The target is a DUF4304 domain-containing protein from Planctomycetaceae.

Target sequence: MLTQAIQAELKPHGFQRKGANWYLFSETMITVLNLQKSQYGATYFLNLGFWLQQIEHNDFPREYQCHVRTRASSLWPEGSHRPEAGAPRIADLLNIDEYSCDDGKRLEQISQFVAEKLVPVLKAGVTLEGLNQLLAEHDEFQITLAARNALKLPVSD

Starting binder: MNEIEKILLDKYEFVQQGMGGLLTFEESIKVTYKLFEKLLEKRLGKTMTFEEFREFYIEFYEKIHQ

The two are predicted to dock like this:
Amino acid sequence: MLTQAIQAELKPHGFQRKGANWYLFSETMITVLNLQKSQYGATYFLNLGFWLQQIEHNDFPREYQCHVRTRASSLWPEGSHRPEAGAPRIADLLNIDEYSCDDGKRLEQISQFVAEKLVPVLKAGVTLEGLNQLLAEHDEFQITLAARNALKLPVSD
Amino acid sequence: MNEIEKILLDKYEFVQQGMGGLLTFEESIKVTYKLFEKLLEKRLGKTMTFEEFREFYIEFYEKIHQ
């Protein structure tokens, strides 16, 4: 259900799917989207990974192996848990205690989120320039020491 | 699961997926806290001290590994 909705949005942009992972390649970067099912409940996470090809070789890195990592719930924490406060958070859309296949609105909102929020970020990070711009605009990324050195970033805290 | 526990789950699984075999238990708490407090503030406008978090993390850990 979720994987099919994500695939439909990503396929036109040239992403290659392997299971719950979607890959976009350039000579300098591999961009990874991963749909992770929680081990402890009916919740999913959307993980974003960016692999710097200059650091080491890996044809299809797992998102958690990537040199720069974040999660959609961290990049887009806004929205409301309560109906009166506005549009739902992506974290709430993915938190399915009793997910219903009849809830077409949930899938439509996830598809919209993928198209409007995820795709632009994943495509931006397929170049080193785009990745550097993302890192300058956001503080929600986890960055390995190797990537900080390769990108000439300050050593964190 | 309440809202604060959902934030902890989010960061717990993020850290365990990436670094679970590489960190001691105490290192895992410290790394998870840094990510948790940032998301807690952004999502709910709340703060938690490390001492409060450590107790919360241990209780959460015991509950999910019963």
């Amino acid at each position: 259900m979720l994987t099919q909705a994500i695939q439909a949005e990503l396929k036109p942009h040239g992403f290659q799917r392997k299971g719950a992972n979607w890959y976009l390649f350039s000579e300098t970067m591999i961009t990874v989207l991963n749909l992770q099912k929680s081990q402890y409940g009916a919740t999913y996470f959307l993980n974003l990974g960016f692999w710097l090809q200059q650091i080491e070789h890996n044809d299809f890195p797992r998102e958690y192996q990537c040199h720069v990592r974040t999660r959609a719930s961290s990049l887009w924490p806004e929205g409301s848990h309560r109906p009166e406060a506005g549009a739902p958070r992506i974290a709430d859309l993915l938190n399915i205690d009793e997910y219903s296949c009849d809830d077409g609105k949930r899938l439509e909102q996830i598809s919209q989120f993928v198209a409007e929020k995820l795709v632009p970020v994943l495509k931006a990070g397929v170049t080193l320039e785009g990745l550097n711009q993302l890192l300058a605009e956001h503080d929600e990324f986890q960055i390995t020491l190797a990537a900080r050195n390769a990108l000439k970033l300050p050593v964190s805290d | 699961m309440n809202e604060i526990e959902k934030i902890l789950l989010d960061k717990y699984e993020f850290v365990q997926q990436g670094m679970g075999g590489l960190l001691t238990f105490e290192e895992s708490i410290k790394v998870t806290y840094k990510l948790f407090e940032k998301l807690l503030e952004k999502r709910l406008g709340k703060t938690m001290t490390f001492e409060e978090f450590r107790e919360f993390y241990i209780e959460f850990y015991e509950k999910i590994h019963q």

Every structure here, and every gain, loss or tie, is a computational estimate rather than a measurement.

Problem: How would the binder mutations F14->W, K42->W and R43->Y together change engagement with the target?

Solution: They greatly weaken predicted engagement, leaving no reliable placement. In the parent sequence, the best design so far, F14 on helix 1 packs against target R69, T70, R71 and Q142. On helix 2, K42 forms salt bridges with target D139 and E140, and R43 lies against target R89. Crowding and lost charge pairing may both contribute.

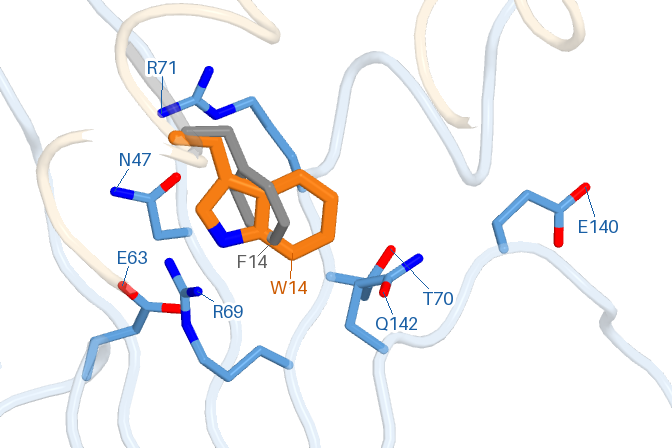
F14->W laid onto the parent pose near target R69, T70 and R71, with the old side chain gray, the new one orange and target residues blue. Only one of the repeated predictions is pictured each time, with dashes for its possible hydrogen bonds; only those that persist from model to model count as bonds in the text.

Problem: Is the Q17->R variant a stronger binder?

Solution: Yes, it is predicted to be stronger. On helix 1, Q17 only packs against target Y64. Arginine keeps that contact and adds packing on target Q36 and E63, a hydrogen bond to N34 and a salt bridge with E63. Its reach and charge probably explain the gain. This variant becomes the parent sequence.

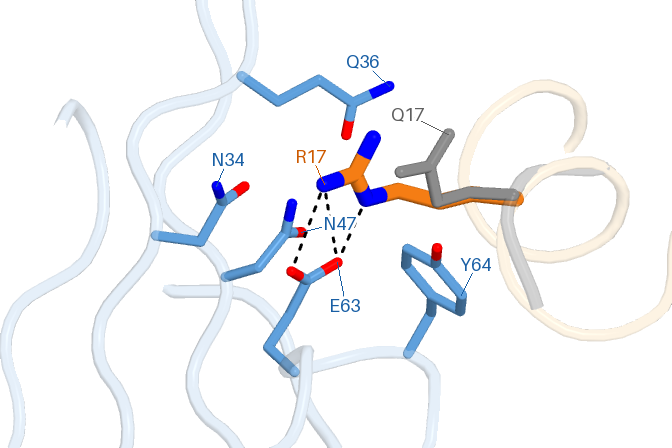
Q17->R with target N34, Q36, E63 and Y64.

Problem: Hypothetically, would L39->M make binding worse or better?

Solution: Neither, by prediction. L39 on helix 2 grazes target S73, S74 and P77, while methionine rests against S73. Exchanging hydrophobic side chains at this marginal contact seems to matter little, and the parent sequence stays.

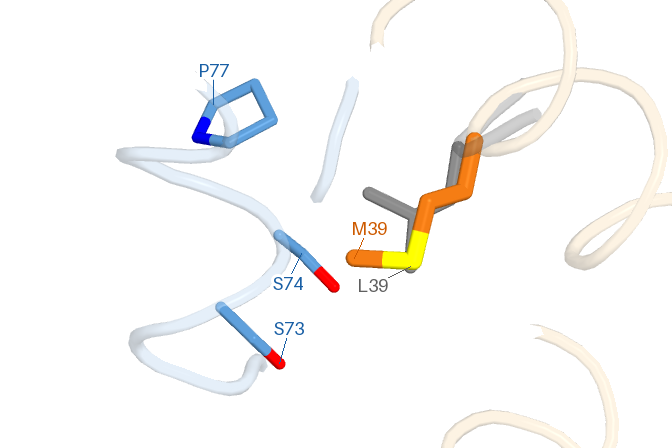
L39->M with target S73, S74 and P77.

Problem: How would R43->Y alone change engagement?

Solution: It weakens predicted engagement. Tyrosine removes the like-charge encounter with target R89, hydrogen bonds to that residue and packs against target P77, E78 and R89. These contacts look favorable and do not explain the loss. R43 is kept.

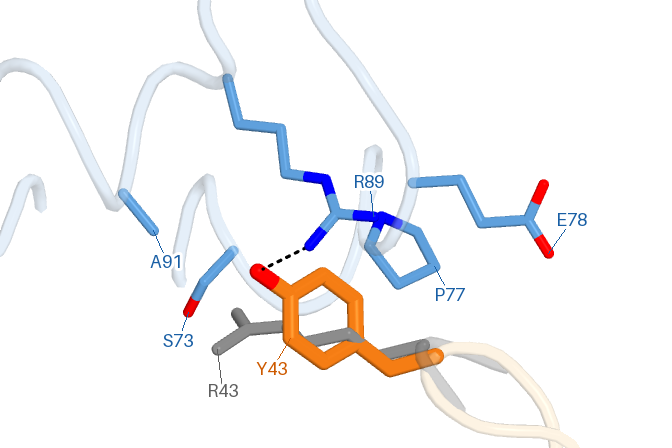
R43->Y with target P77, E78 and R89.

Problem: Is the F14->Q variant a stronger binder?

Solution: No, it is predicted to be far weaker, with no dependable bound arrangement. The phenylalanine ring lies against target R69, T70, R71 and Q142. Polar, flexible glutamine probably cannot replace that broad nonpolar face, so F14 stays.

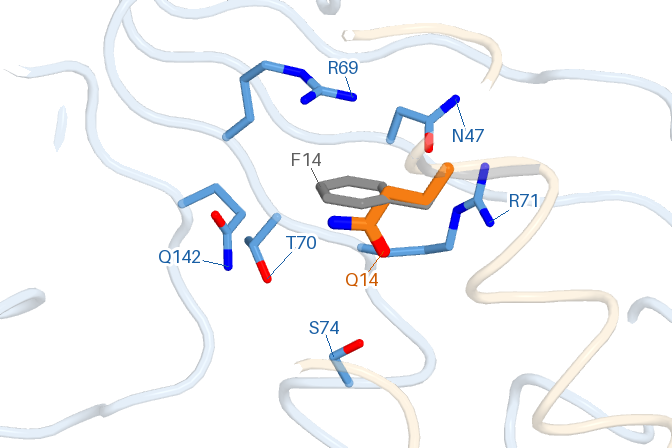
F14->Q laid onto the parent pose near target R69, T70, R71 and Q142.

Problem: Would R43->K make binding worse or better?

Solution: Worse, the prediction says. Lysine keeps a positive charge near target R89 but loses arginine's packing against it, apparently retaining the cost without the compensation. The mutation is dropped.

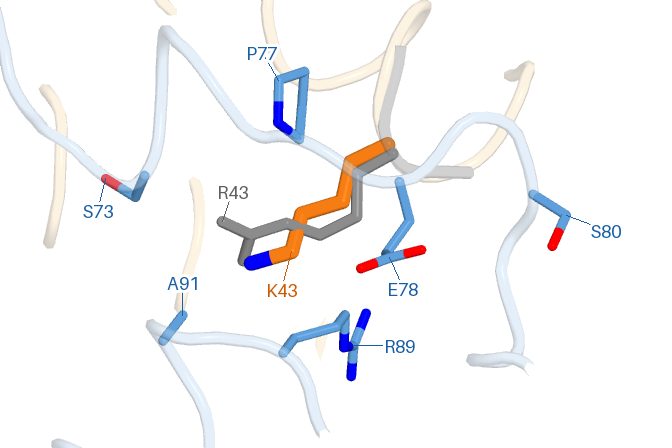
R43->K with target P77, R89 and A91.

Problem: How would E13->W, F14->Q and K42->D together change engagement?

Solution: Predicted engagement falls sharply, and no convincing complex forms. E13 on helix 1 normally hydrogen bonds to target S38 and the Q39 backbone while packing against Y40 and F45. Aspartate at binder position 42 would face the acidic target D139 and E140. F14->Q is already damaging alone, so the other mutations' effects are unclear. None is kept.

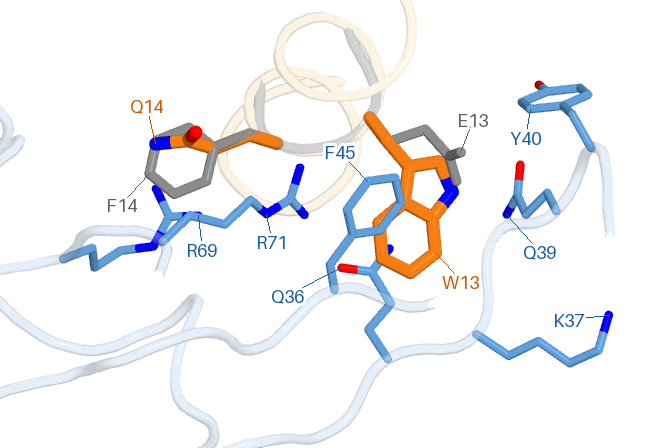
E13->W and F14->Q laid onto the parent pose near target Q39, Y40, F45 and R71.

Problem: Is the G18->S variant a stronger binder?

Solution: No, it is expected to bind about as well. G18 on helix 1 hardly reaches target Y64 and R69. Serine adds a hydrogen bond to R69, perhaps too little by itself, and the parent sequence is unchanged.

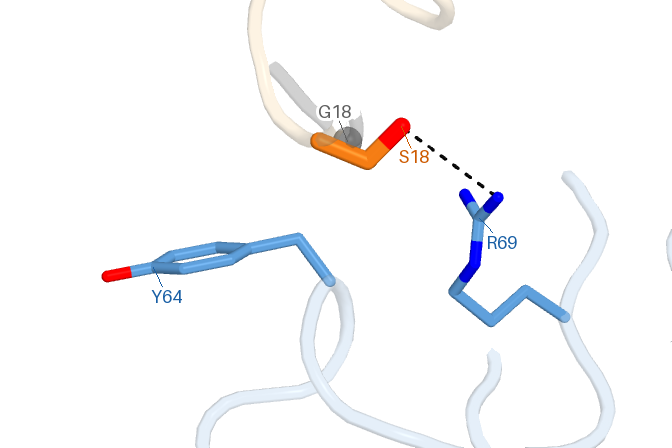
G18->S with target Y64 and R69.

Problem: Hypothetically, would R17->Y make binding worse or better?

Solution: Much worse in the model, which cannot place the binder reliably. Tyrosine cannot reproduce arginine's salt bridge with target E63, and its rigid ring may fit poorly among target N34, Q36 and Y64. R17 stays.

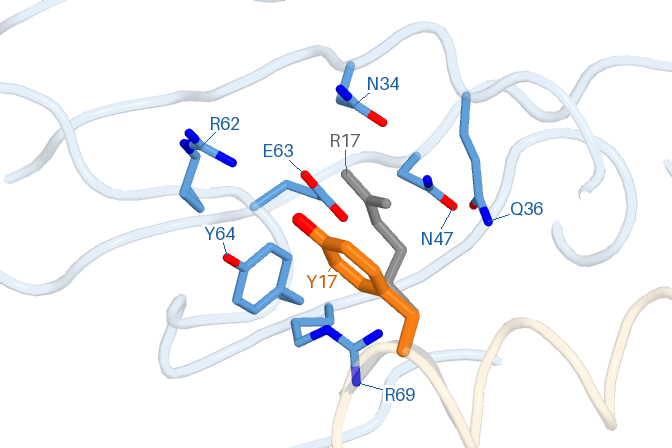
R17->Y laid onto the parent pose near target N34, Q36, E63 and Y64.

Problem: How would G18->S, L39->M and R43->Y together change engagement?

Solution: They strengthen predicted engagement. S18 hydrogen bonds to target R69 and now packs against Y64, while M39 only brushes target S73. Y43 sits differently than it does as a lone mutation: it packs against target P77, R89 and A91, hydrogen bonds to the S73 backbone, and uses its own backbone to bond with R89. Binder E3 loses its salt bridge with target R89.

None of these mutations helps alone, so the gain appears to depend on combining them. All three enter the parent sequence.

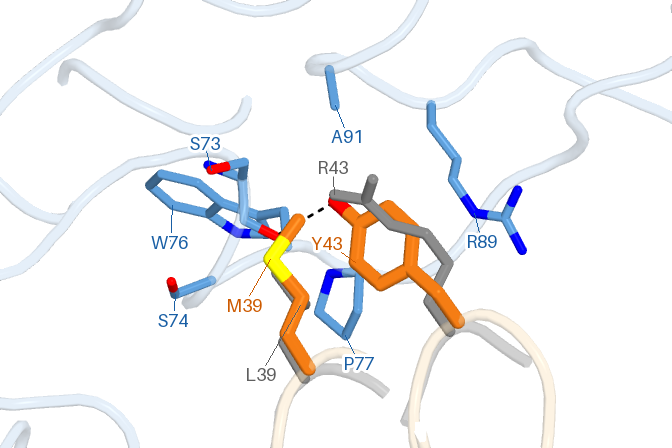
R43->Y and L39->M with target S73, P77, R89 and A91.

Problem: Is the variant with E13->G, F14->Y and H65->L a stronger binder?

Solution: No, it is predicted to be much weaker, and its position is uncertain. Glycine removes the side chain that meets target S38, Q39, Y40 and F45, and may loosen helix 1. Tyrosine adds a hydroxyl to the F14 ring, and leucine on helix 3 cannot keep H65's hydrogen bond to target Y40. These effects cannot be separated, and the set is discarded.

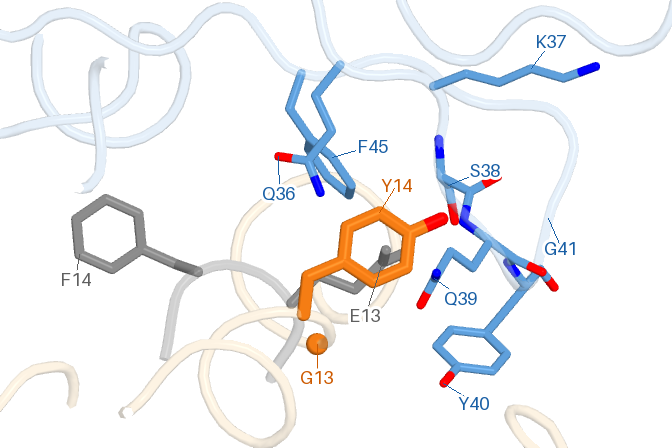
E13->G and F14->Y laid onto the parent pose near target S38, Q39, Y40 and F45.

Problem: Would E13->R make binding worse or better?

Solution: Far worse by prediction, with no trustworthy complex. Glutamate accepts hydrogen bonds at the target's S38 and Q39 loop. Arginine is a longer, oppositely charged donor, which probably suits neither the space nor its partners. E13 is retained.

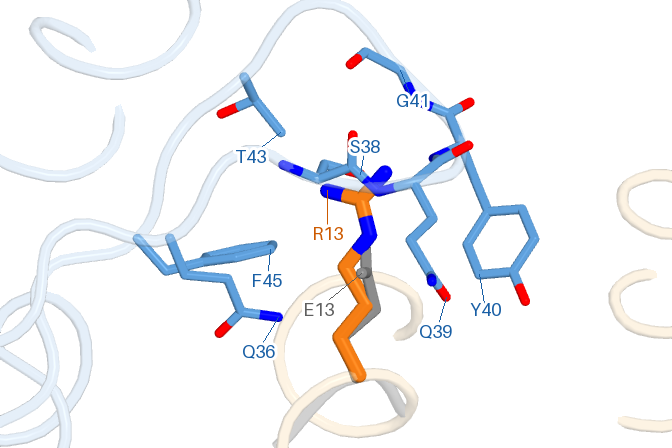
E13->R laid onto the parent pose near target S38, Q39, Y40 and F45.

Problem: How would K6->Y, F14->L and I64->N together change engagement?

Solution: They weaken predicted engagement greatly. On helix 1, K6 only skims target N95, whereas Y6 packs against target T43, F45, A91 and N95. On helix 3, N64 touches target Y40 as I64 does. However, L14 keeps only target R71 from phenylalanine's partners, and binder S18 loses its hydrogen bond to target R69. The missing ring is a plausible cause, though it is not isolated. The parent sequence stays.

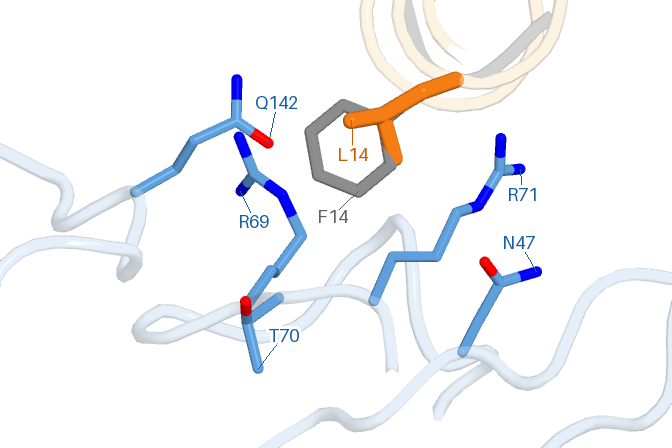
F14->L with target R69, T70, R71 and Q142.

Problem: Is the variant with F14->Y, T32->S and L35->Y a stronger binder?

Solution: No, modelled binding is far weaker, without a settled placement. On helix 2, T32 has no consistent target contact, while L35 shares target Q142 with F14. Enlarging both of these Q142 partners may crowd the site. None of the mutations carries forward.

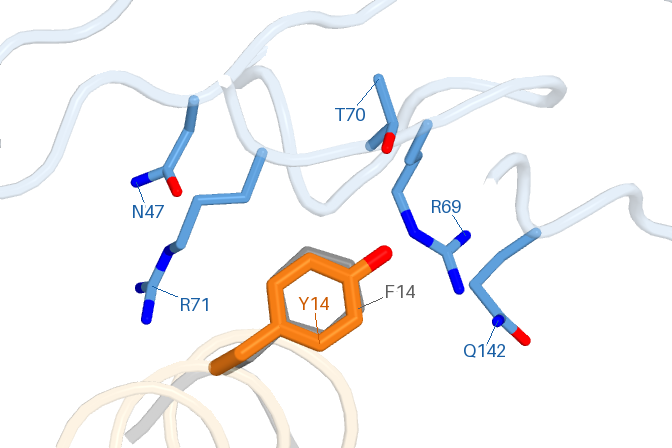
F14->Y with target R69, T70, R71 and Q142.

Problem: Hypothetically, would Y43->R make binding worse or better?

Solution: Worse, as computed. Arginine gives up tyrosine's packing and hydrogen bonds around target S73, P77, R89 and A91, and puts a positive charge beside R89 again. Binder E3 regains its salt bridge with target R89, apparently too little to compensate. This reversal shows that Y43 contributes when S18 and M39 are present, and it stays.

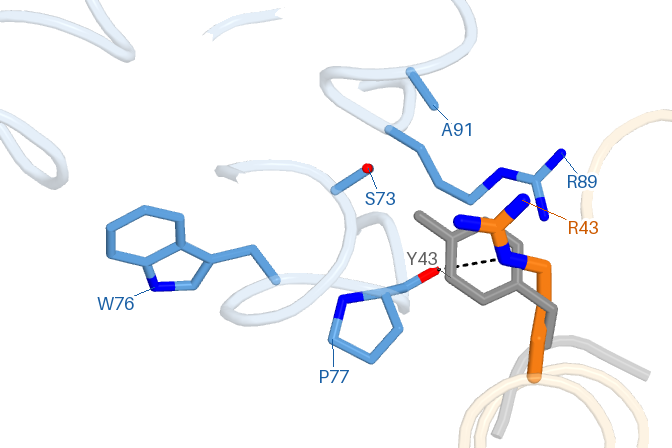
Y43->R with target S73, P77, R89 and A91.

Problem: How would L9->Y, K11->L and F14->Y together change engagement?

Solution: They weaken predicted engagement severely, leaving no credible bound structure. On helix 1, L9 packs against target Y40, and K11 makes a hydrogen bond to target S74 that leucine cannot. Every variant containing F14->Y fares badly, which casts suspicion on it, although it never appears alone. The parent sequence stands.

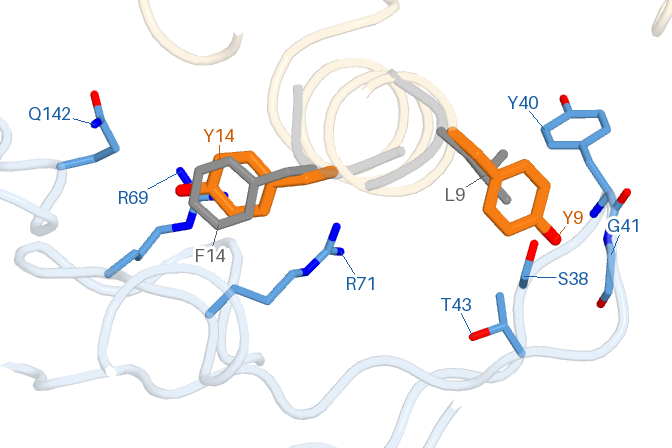
L9->Y and F14->Y laid onto the parent pose near target Y40, R69, R71 and Q142.

The best design carries Q17->R, G18->S, L39->M and R43->Y. It is predicted to bind far better than the start, with a confidently modelled interface.

Final binder: MNEIEKILLDKYEFVQRSMGGLLTFEESIKVTYKLFEKMLEKYLGKTMTFEEFREFYIEFYEKIHQ

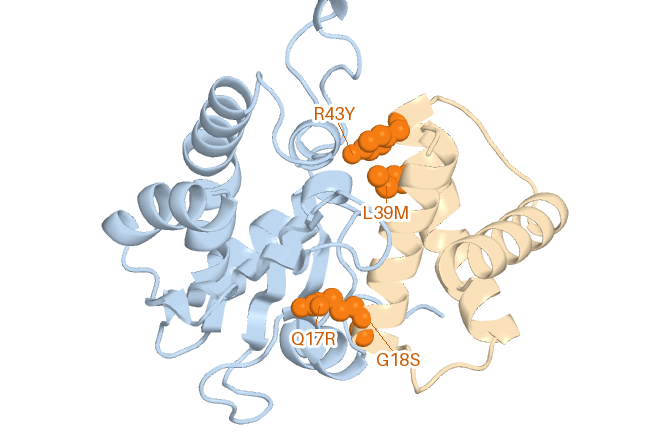
The final complex, with the target pale blue, the binder pale orange and side chains that differ from the start as orange spheres.

The predictions favor a binder anchored by helix 1, with glutamate at 13 for the target's S38 and Q39 loop, phenylalanine at 14 against target R69 to R71, and arginine at 17 to pair with target E63. On helix 2 they favor tyrosine at 43 beside target P77 and R89, provided it comes with the accompanying changes, serine at 18 and methionine at 39.

Supporting contacts persist, though none is tested alone. Binder D10 pairs with target R71, K42 pairs with target D139 and E140, and L9, Y12, I64 and H65 surround target Y40. The predictions argue against replacing F14, reversing the charge at 13, putting tyrosine at 17 or using lysine at 43. They also caution against equating added contacts with improvement, since the same side chain can lose in one background and help in another.